Client: The target is a HEPN domain-containing protein from unclassified Candidatus Bathyarchaeota.

Target sequence: MEDCSTNIVERHLSKAVERLRAAEKLLIDGYYEDAVSRAYYAMYHAAMAALATLNVFPRTHEGVVSEFGRRFVLTGIFQRELGRSLAEVKAARETYEYTVVAEASRSEAEHILSKARFFVKTVKGYVKAYVNGKKSKPTSSQVET

Starting minibinder: NREEEIKFAFLIAVMIAKNAKEKGEDPKEFYEKNREKYHDAFEDFPDGFAELLDDGFDELLKLLQ

Modelled complex:
Amino acid sequence: MEDCSTNIVERHLSKAVERLRAAEKLLIDGYYEDAVSRAYYAMYHAAMAALATLNVFPRTHEGVVSEFGRRFVLTGIFQRELGRSLAEVKAARETYEYTVVAEASRSEAEHILSKARFFVKTVKGYVKAYVNGKKSKPTSSQVET
Amino acid sequence: NREEEIKFAFLIAVMIAKNAKEKGEDPKEFYEKNREKYHDAFEDFPDGFAELLDDGFDELLKLLQ
Repeated sequence: MEDCSTNIVERHLSKAVERLRAAEKLLIDGYYEDAVSRAYYAMYHAAMAALATLNVFPRTHEGVVSEFGRRFVLTGIFQRELGRSLAEVKAARETYEYTVVAEASRSEAEHILSKARFFVKTVKGYVKAYVNGKKSKPTSSQVET
Repeated sequence: NREEEIKFAFLIAVMIAKNAKEKGEDPKEFYEKNREKYHDAFEDFPDGFAELLDDGFDELLKLLQ
């Protein structure tokens, strides 16, 4: 039976990649507010994958931002820019979702996607390296029975 | 930018060595046997990051002597 924590981590990473691809297509097609929303959820799922490696499962978006900052930024694992980017993109999504007259410009959406790309790339690399350290080789004579 | 990548590669090298130690394995042998998997984890990074990771791990091993 495979480790359930590893499965949860990998499912969050898959969703992060999927959301980022959707954000890129929406940006290209000129749907800037939708691109911002998908970029946020890409970063959200990447952060959730990282937190899942520690068995931390926040129940709110504010909890995700707070726990990511506490566990990965204040500890020095990730630079402060990643914590700021997560909070900023969350706030941008909230503005465009809940403020009927607010509109995202192309340049703002491009800037936000730049933050999301860097965030997802960096967090995904860390999480995959972490998970690789926990896996064992399937056919090694030393591994099993 | 490059300075930040070097620092991040070194932090990853420290994590790898810690994982090897937790498993009771020699860090050098552990990294050598898993090198490709660790390189693949950073496939989205610019070309040359895998070399930064190798270099960071070698530097870590020197510091541990």

Consultant: Every structure and binding outcome here is a computed prediction, and none has been measured.

Client: Could K23Y boost the binder's affinity for the target?

Consultant: No, predicted binding falls sharply. K23, on the binder's first helix, only grazes target G133, K134 and K135. The tyrosine instead lies against target R80 and hydrogen-bonds to its backbone, with the binder docked differently. That new arrangement is apparently poorer, so the starting design remains the reference.

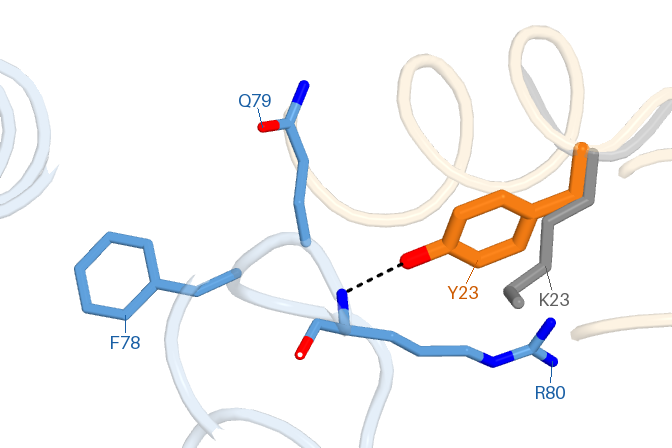
K23Y near target F78, Q79 and R80, with the old binder overlaid on the new pose (old side chain gray, new orange, target residues blue). Only one of the repeated predictions is pictured each time, with dashes for its possible hydrogen bonds; a bond that most other predictions lack is treated as absent in the text.

Client: If E22F were made, would binding suffer?

Consultant: Yes, it is predicted to suffer. E22, also on the first helix, forms a salt bridge with target K134, while phenylalanine finds no lasting partner. Binder K23 gains contacts with target G133 and S136, yet trading a charge pair for an unused ring seems a net loss.

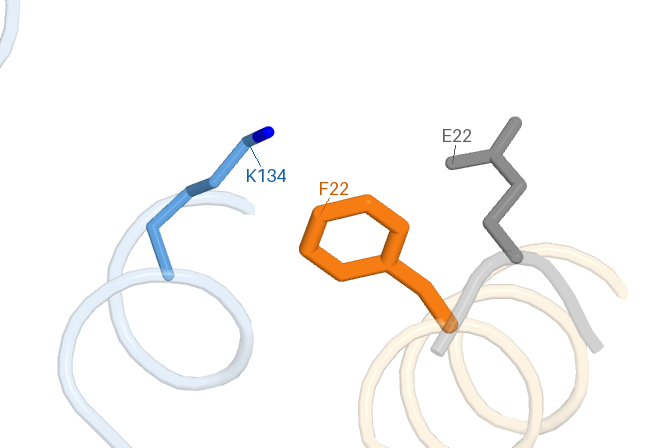
E22F with target K134.

Client: How would you classify E4D+K23Y+Y38F+F45Y: affinity-enhancing, affinity-reducing or neutral?

Consultant: Affinity-reducing, by prediction. On the target, D4 still meets Q79, Y45 still meets K121 and T122, and Y23 now rests against K134 and P138. F38 keeps A129 and N132 and adds G133, which binder F30 also reaches. These contacts don't explain the decline, and no single change can be blamed.

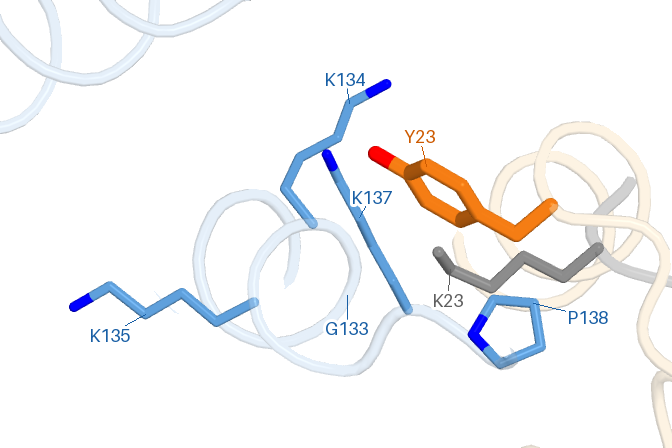
K23Y with target G133, K134, K135, K137 and P138.

Client: Could K33E strengthen binding?

Consultant: No, it likely stays level, and the reference stands. K33, on the second helix, just brushes target K137, and glutamate makes no stable contact despite its complementary charge. The bridge from binder E22 to target K134 also disappears, suggesting that it is dispensable.

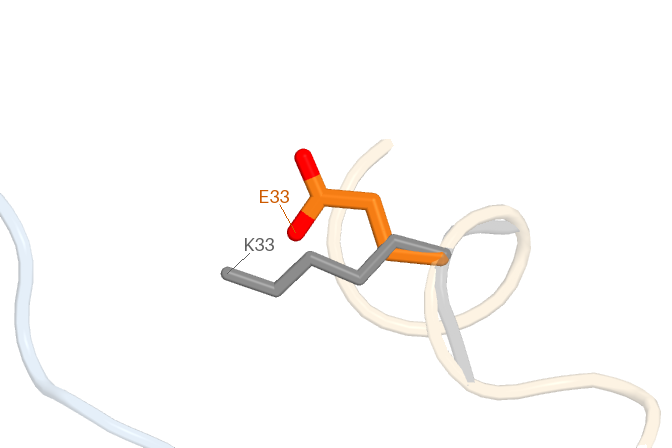
K33E, with the old binder overlaid on the new pose and no target residue near enough to draw.

Client: Would binding suffer with P46L?

Consultant: Yes, severely in the prediction, which cannot place this mutant reliably. P46 sits in a binder loop and hardly reaches target K121. Proline restricts the backbone, so it may hold the neighboring D44 and F45 in position against the target.

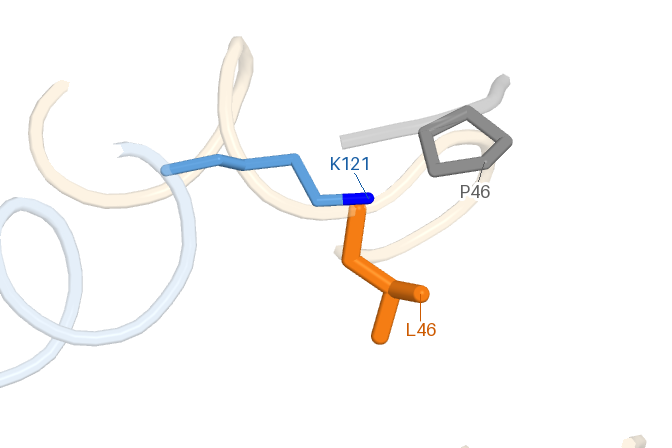
P46L near target K121, with the mutant overlaid on the earlier pose.

Client: Is F30S enhancing, reducing or neutral?

Consultant: Enhancing, as modelled, and it becomes the reference. F30, on the second helix, only skims target G133, and serine has no persistent target contact. The gains lie elsewhere: binder N19 touches and hydrogen-bonds to target K134, and binder K23 bonds to the backbone of target G133. Removing the ring may let the first helix settle more favorably.

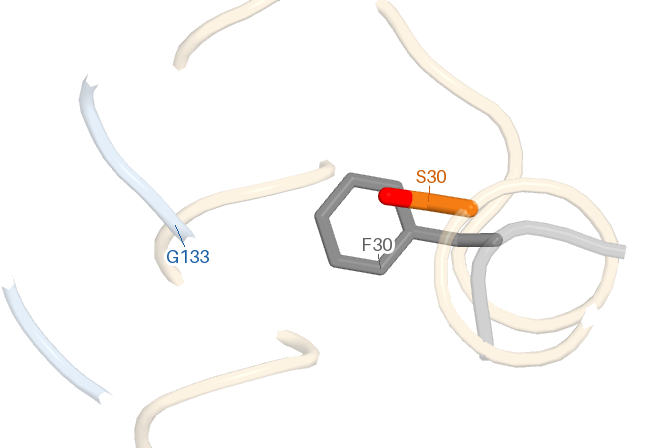
F30S with target G133.

Client: Could L11S+Y38F raise affinity?

Consultant: Yes, it likely does, and both changes join the reference. S11, on the first helix, keeps leucine's contact with target I77. F38, on the second, adds target G133 to A129 and N132, and a ring without a hydroxyl may suit that patch of small residues. Binder F8 gains target Y126, K23 bonds to the backbone of target S136, and N19 leaves target G133 and K134 for Y130. Y38F also appeared in a weaker mutant, so the credit stays with the pair.

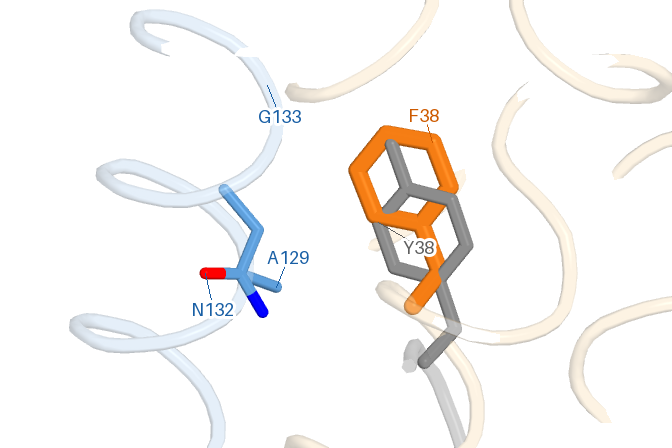
Y38F with target A129, N132 and G133.

Client: If F8E+E22S+K23R+A41L were made, would binding suffer?

Consultant: Yes, heavily, with no dependable docking predicted. In the reference, F8 nestles against target F78, T122 and Y126, an unwelcoming place for a charge. A41 fits against target K128 and A129, where leucine may be too large. The changes also remove E22's salt bridge and replace the hydrogen-bonding K23, so several causes are plausible.

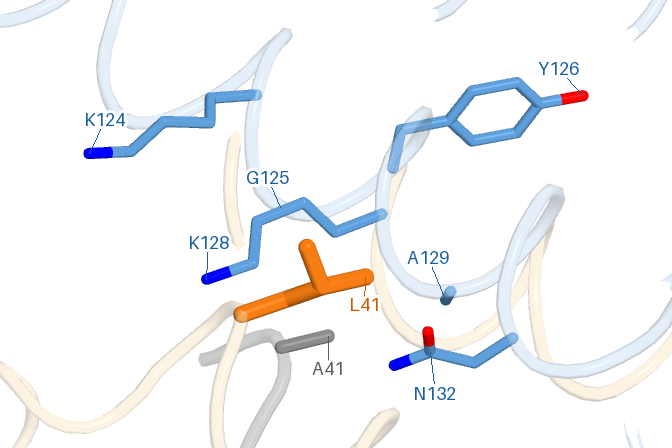
A41L near target K124, G125, Y126, K128, A129 and N132, with the mutant overlaid on the earlier pose.

Client: How would you classify F45T?

Consultant: As strongly affinity-reducing in the model. From the binder's loop, F45 covers target K121 and T122, whereas threonine scarcely reaches K121. The salt bridge between binder E43 and target K128 goes too. A large ring probably supplies nonpolar surface that a short side chain cannot.

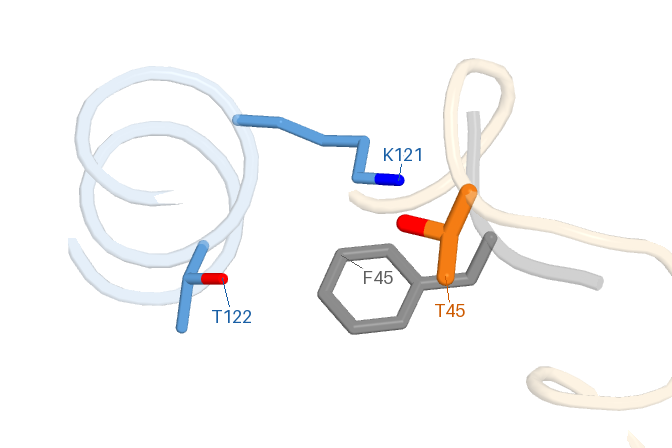
F45T with target K121 and T122.

Client: Could F8G+E22Q+E29D+E43T improve binding?

Consultant: No, it likely weakens greatly, and no trustworthy pose emerges. Glycine removes the ring that meets target F78, T122 and Y126 and may destabilize the first helix. E22 and E43 give up the charges that pair with target K134 and K128, and E29, which touches target T139, is shortened. Their separate costs are unknown.

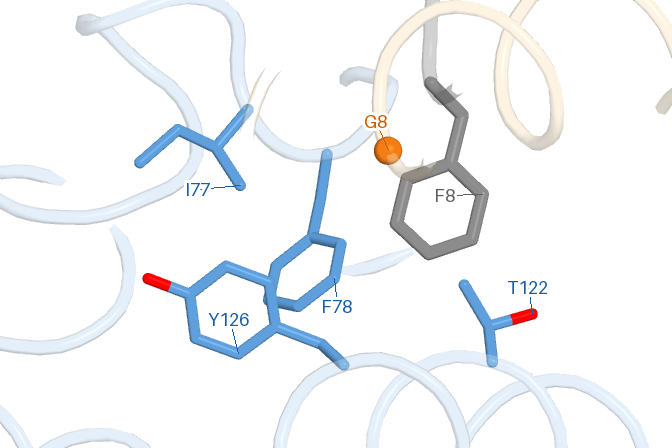
F8G near target I77, F78, T122 and Y126, with the mutant overlaid on the earlier pose.

Client: Would M15L+N19L+K33Q+D40S hurt binding?

Consultant: No, predicted binding improves, making this the reference. L15 keeps methionine's contacts with target Y126, A129 and Y130. A helical turn along, L19 spans target Y130, G133 and K134, where asparagine met only Y130. Q33 and S40 stay peripheral, and binder F8 loses target Y126. Extending the first helix's nonpolar face is a plausible explanation, though no change is isolated.

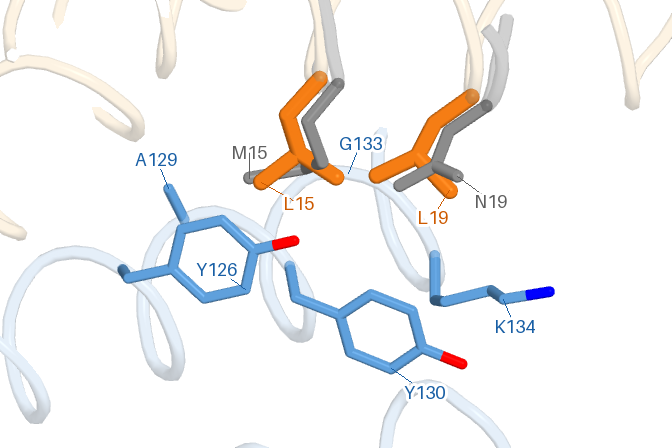
M15L+N19L with target Y126, A129, Y130, G133 and K134.

Client: Is L19K+E25D enhancing, reducing or neutral?

Consultant: Reducing, by a large predicted margin. K19 keeps target Y130 and G133 but loses K134, perhaps through repulsion between the lysines. In the binder's loop, the shorter D25 loosens E25's contact with target P138. Binder A41 also loses target A129, and a hydrogen bond from S11 to the backbone of target I77 evidently does not compensate.

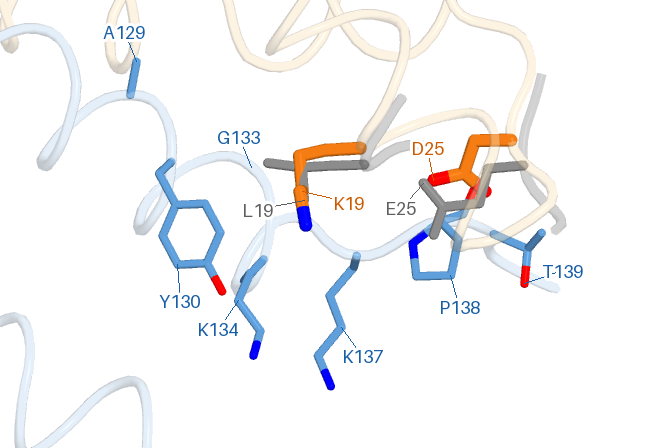
L19K+E25D with target A129, Y130, G133, K134, K137, P138 and T139.

Client: Could L19F+E25W tighten binding?

Consultant: No, it likely becomes much weaker, and the docking is uncertain. L19 fits against target Y130, G133 and K134, and E25 against target P138. Two bulky rings may be hard to accommodate together, but without a reliable pose that is conjecture.

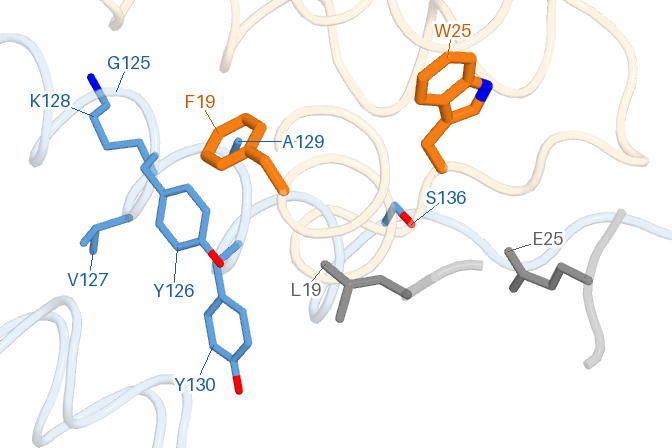
L19F+E25W near target Y126, A129, Y130 and S136, with the mutant overlaid on the earlier pose.

Client: If S11T+E25H+D26Y+N34L were made, would binding suffer?

Consultant: Yes, badly, in a prediction that yields no convincing complex. S11 touches target I77 and hydrogen-bonds to the backbone of G76, where threonine's extra methyl might interfere. E25, D26 and N34 lie by target P138, T139 and S136 respectively, a loop stretch that may not suit bulkier or greasier replacements.

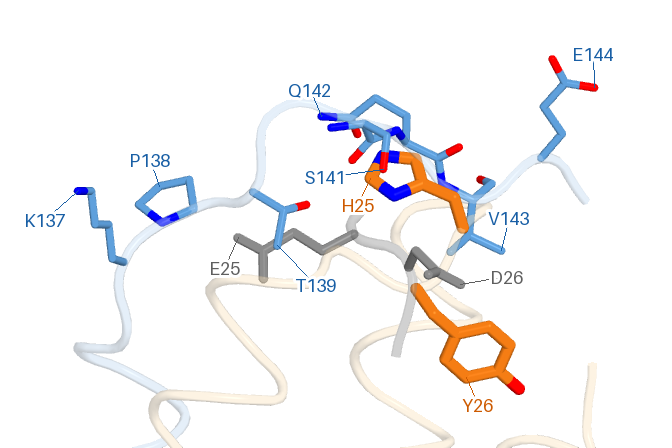
E25H+D26Y near target K137, P138, T139 and Q142, with the mutant overlaid on the earlier pose.

Client: How would you classify I12M+L19F+D26G+F38M?

Consultant: As markedly affinity-reducing, by prediction. M12 retains target Y126, and F19 retains all of leucine's partners, so that ring can fit. G26 gives up only faint contacts. However, M38 keeps just target N132, losing A129 and G133, while binder S11 and L15 lose target I77 and Y130. Looser packing along both helices is the probable cost.

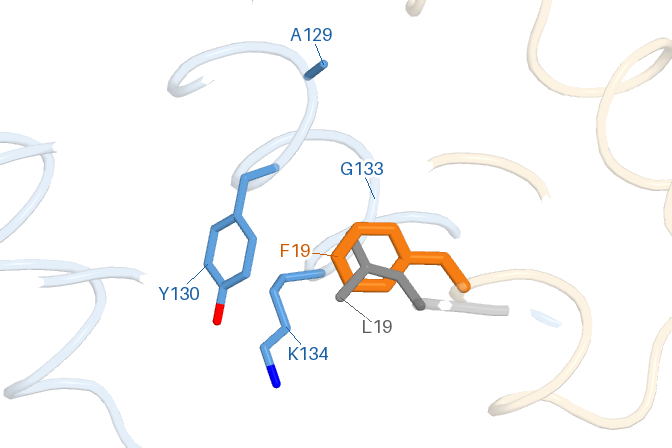
L19F with target A129, Y130, G133 and K134.

Client: Could F8L boost affinity?

Consultant: No, it likely lowers it. Leucine still meets target F78 and T122, but binder I12 loses target Y126 and A41 loses target A129. The larger ring may seat the whole binder better than another hydrophobic side chain can.

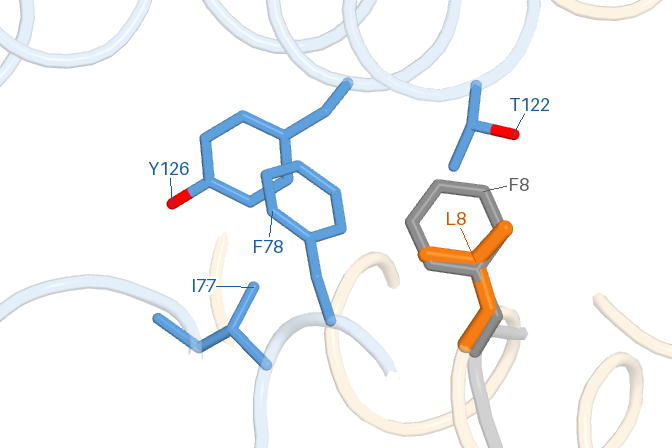
F8L with target I77, F78, T122 and Y126.

Client: Would binding suffer with E22D+K23S+K37Q+F45Q?

Consultant: Yes, the predicted loss is large. D22 drops an already faint contact, and S23 loses lysine's hydrogen bonds to target G133 and S136. Q37 lacks K37's backbone hydrogen bond to target N132, Q45 merely brushes target K121 and T122, and binder A41 loses target A129. The result echoes F45T, although the other changes may contribute.

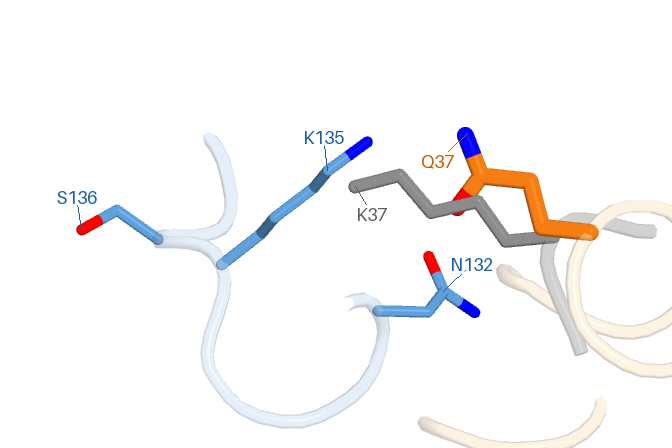
K37Q with target N132, K135 and S136.

Client: Which design comes out best overall?

Consultant: The one carrying L11S+M15L+N19L+F30S+K33Q+Y38F+D40S. It is predicted to bind far better than the start, with a confidently modelled interface.

Final sequence: NREEEIKFAFSIAVLIAKLAKEKGEDPKESYEQNREKFHSAFEDFPDGFAELLDDGFDELLKLLQ

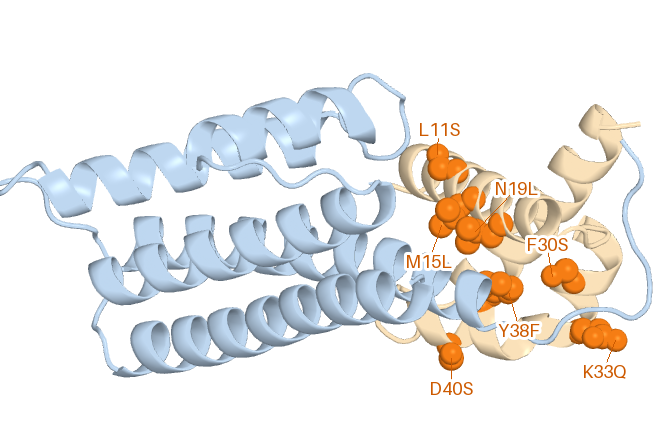
The whole final complex, with the target pale blue, the binder pale orange and side chains that differ from the start as orange spheres.

Client: What does this target want from a binder?

Consultant: The predictions favor a largely nonpolar face along the target helix from K121 to K134. Single changes support phenylalanine at binder position 8, against target F78 and T122, and at 45, against target K121 and T122. They also favor proline at 46 and serine over phenylalanine at 30.

With less direct support, the binder's I12, L15 and L19 cover the target's Y126, Y130 and K134, while F38, the small A41 and F42 surround target A129. Polar contacts line the edges: binder S11 with target G76, K23 with target G133 and S136, K37 with target N132, and D44 with target K124.

The predictions argue against shrinking F8 or F45, replacing P46 with leucine, or putting aromatic rings at 22 or 23. More tentatively, since these changes came in groups, they disfavor a positive charge at 19 and extra bulk at 25 or 41.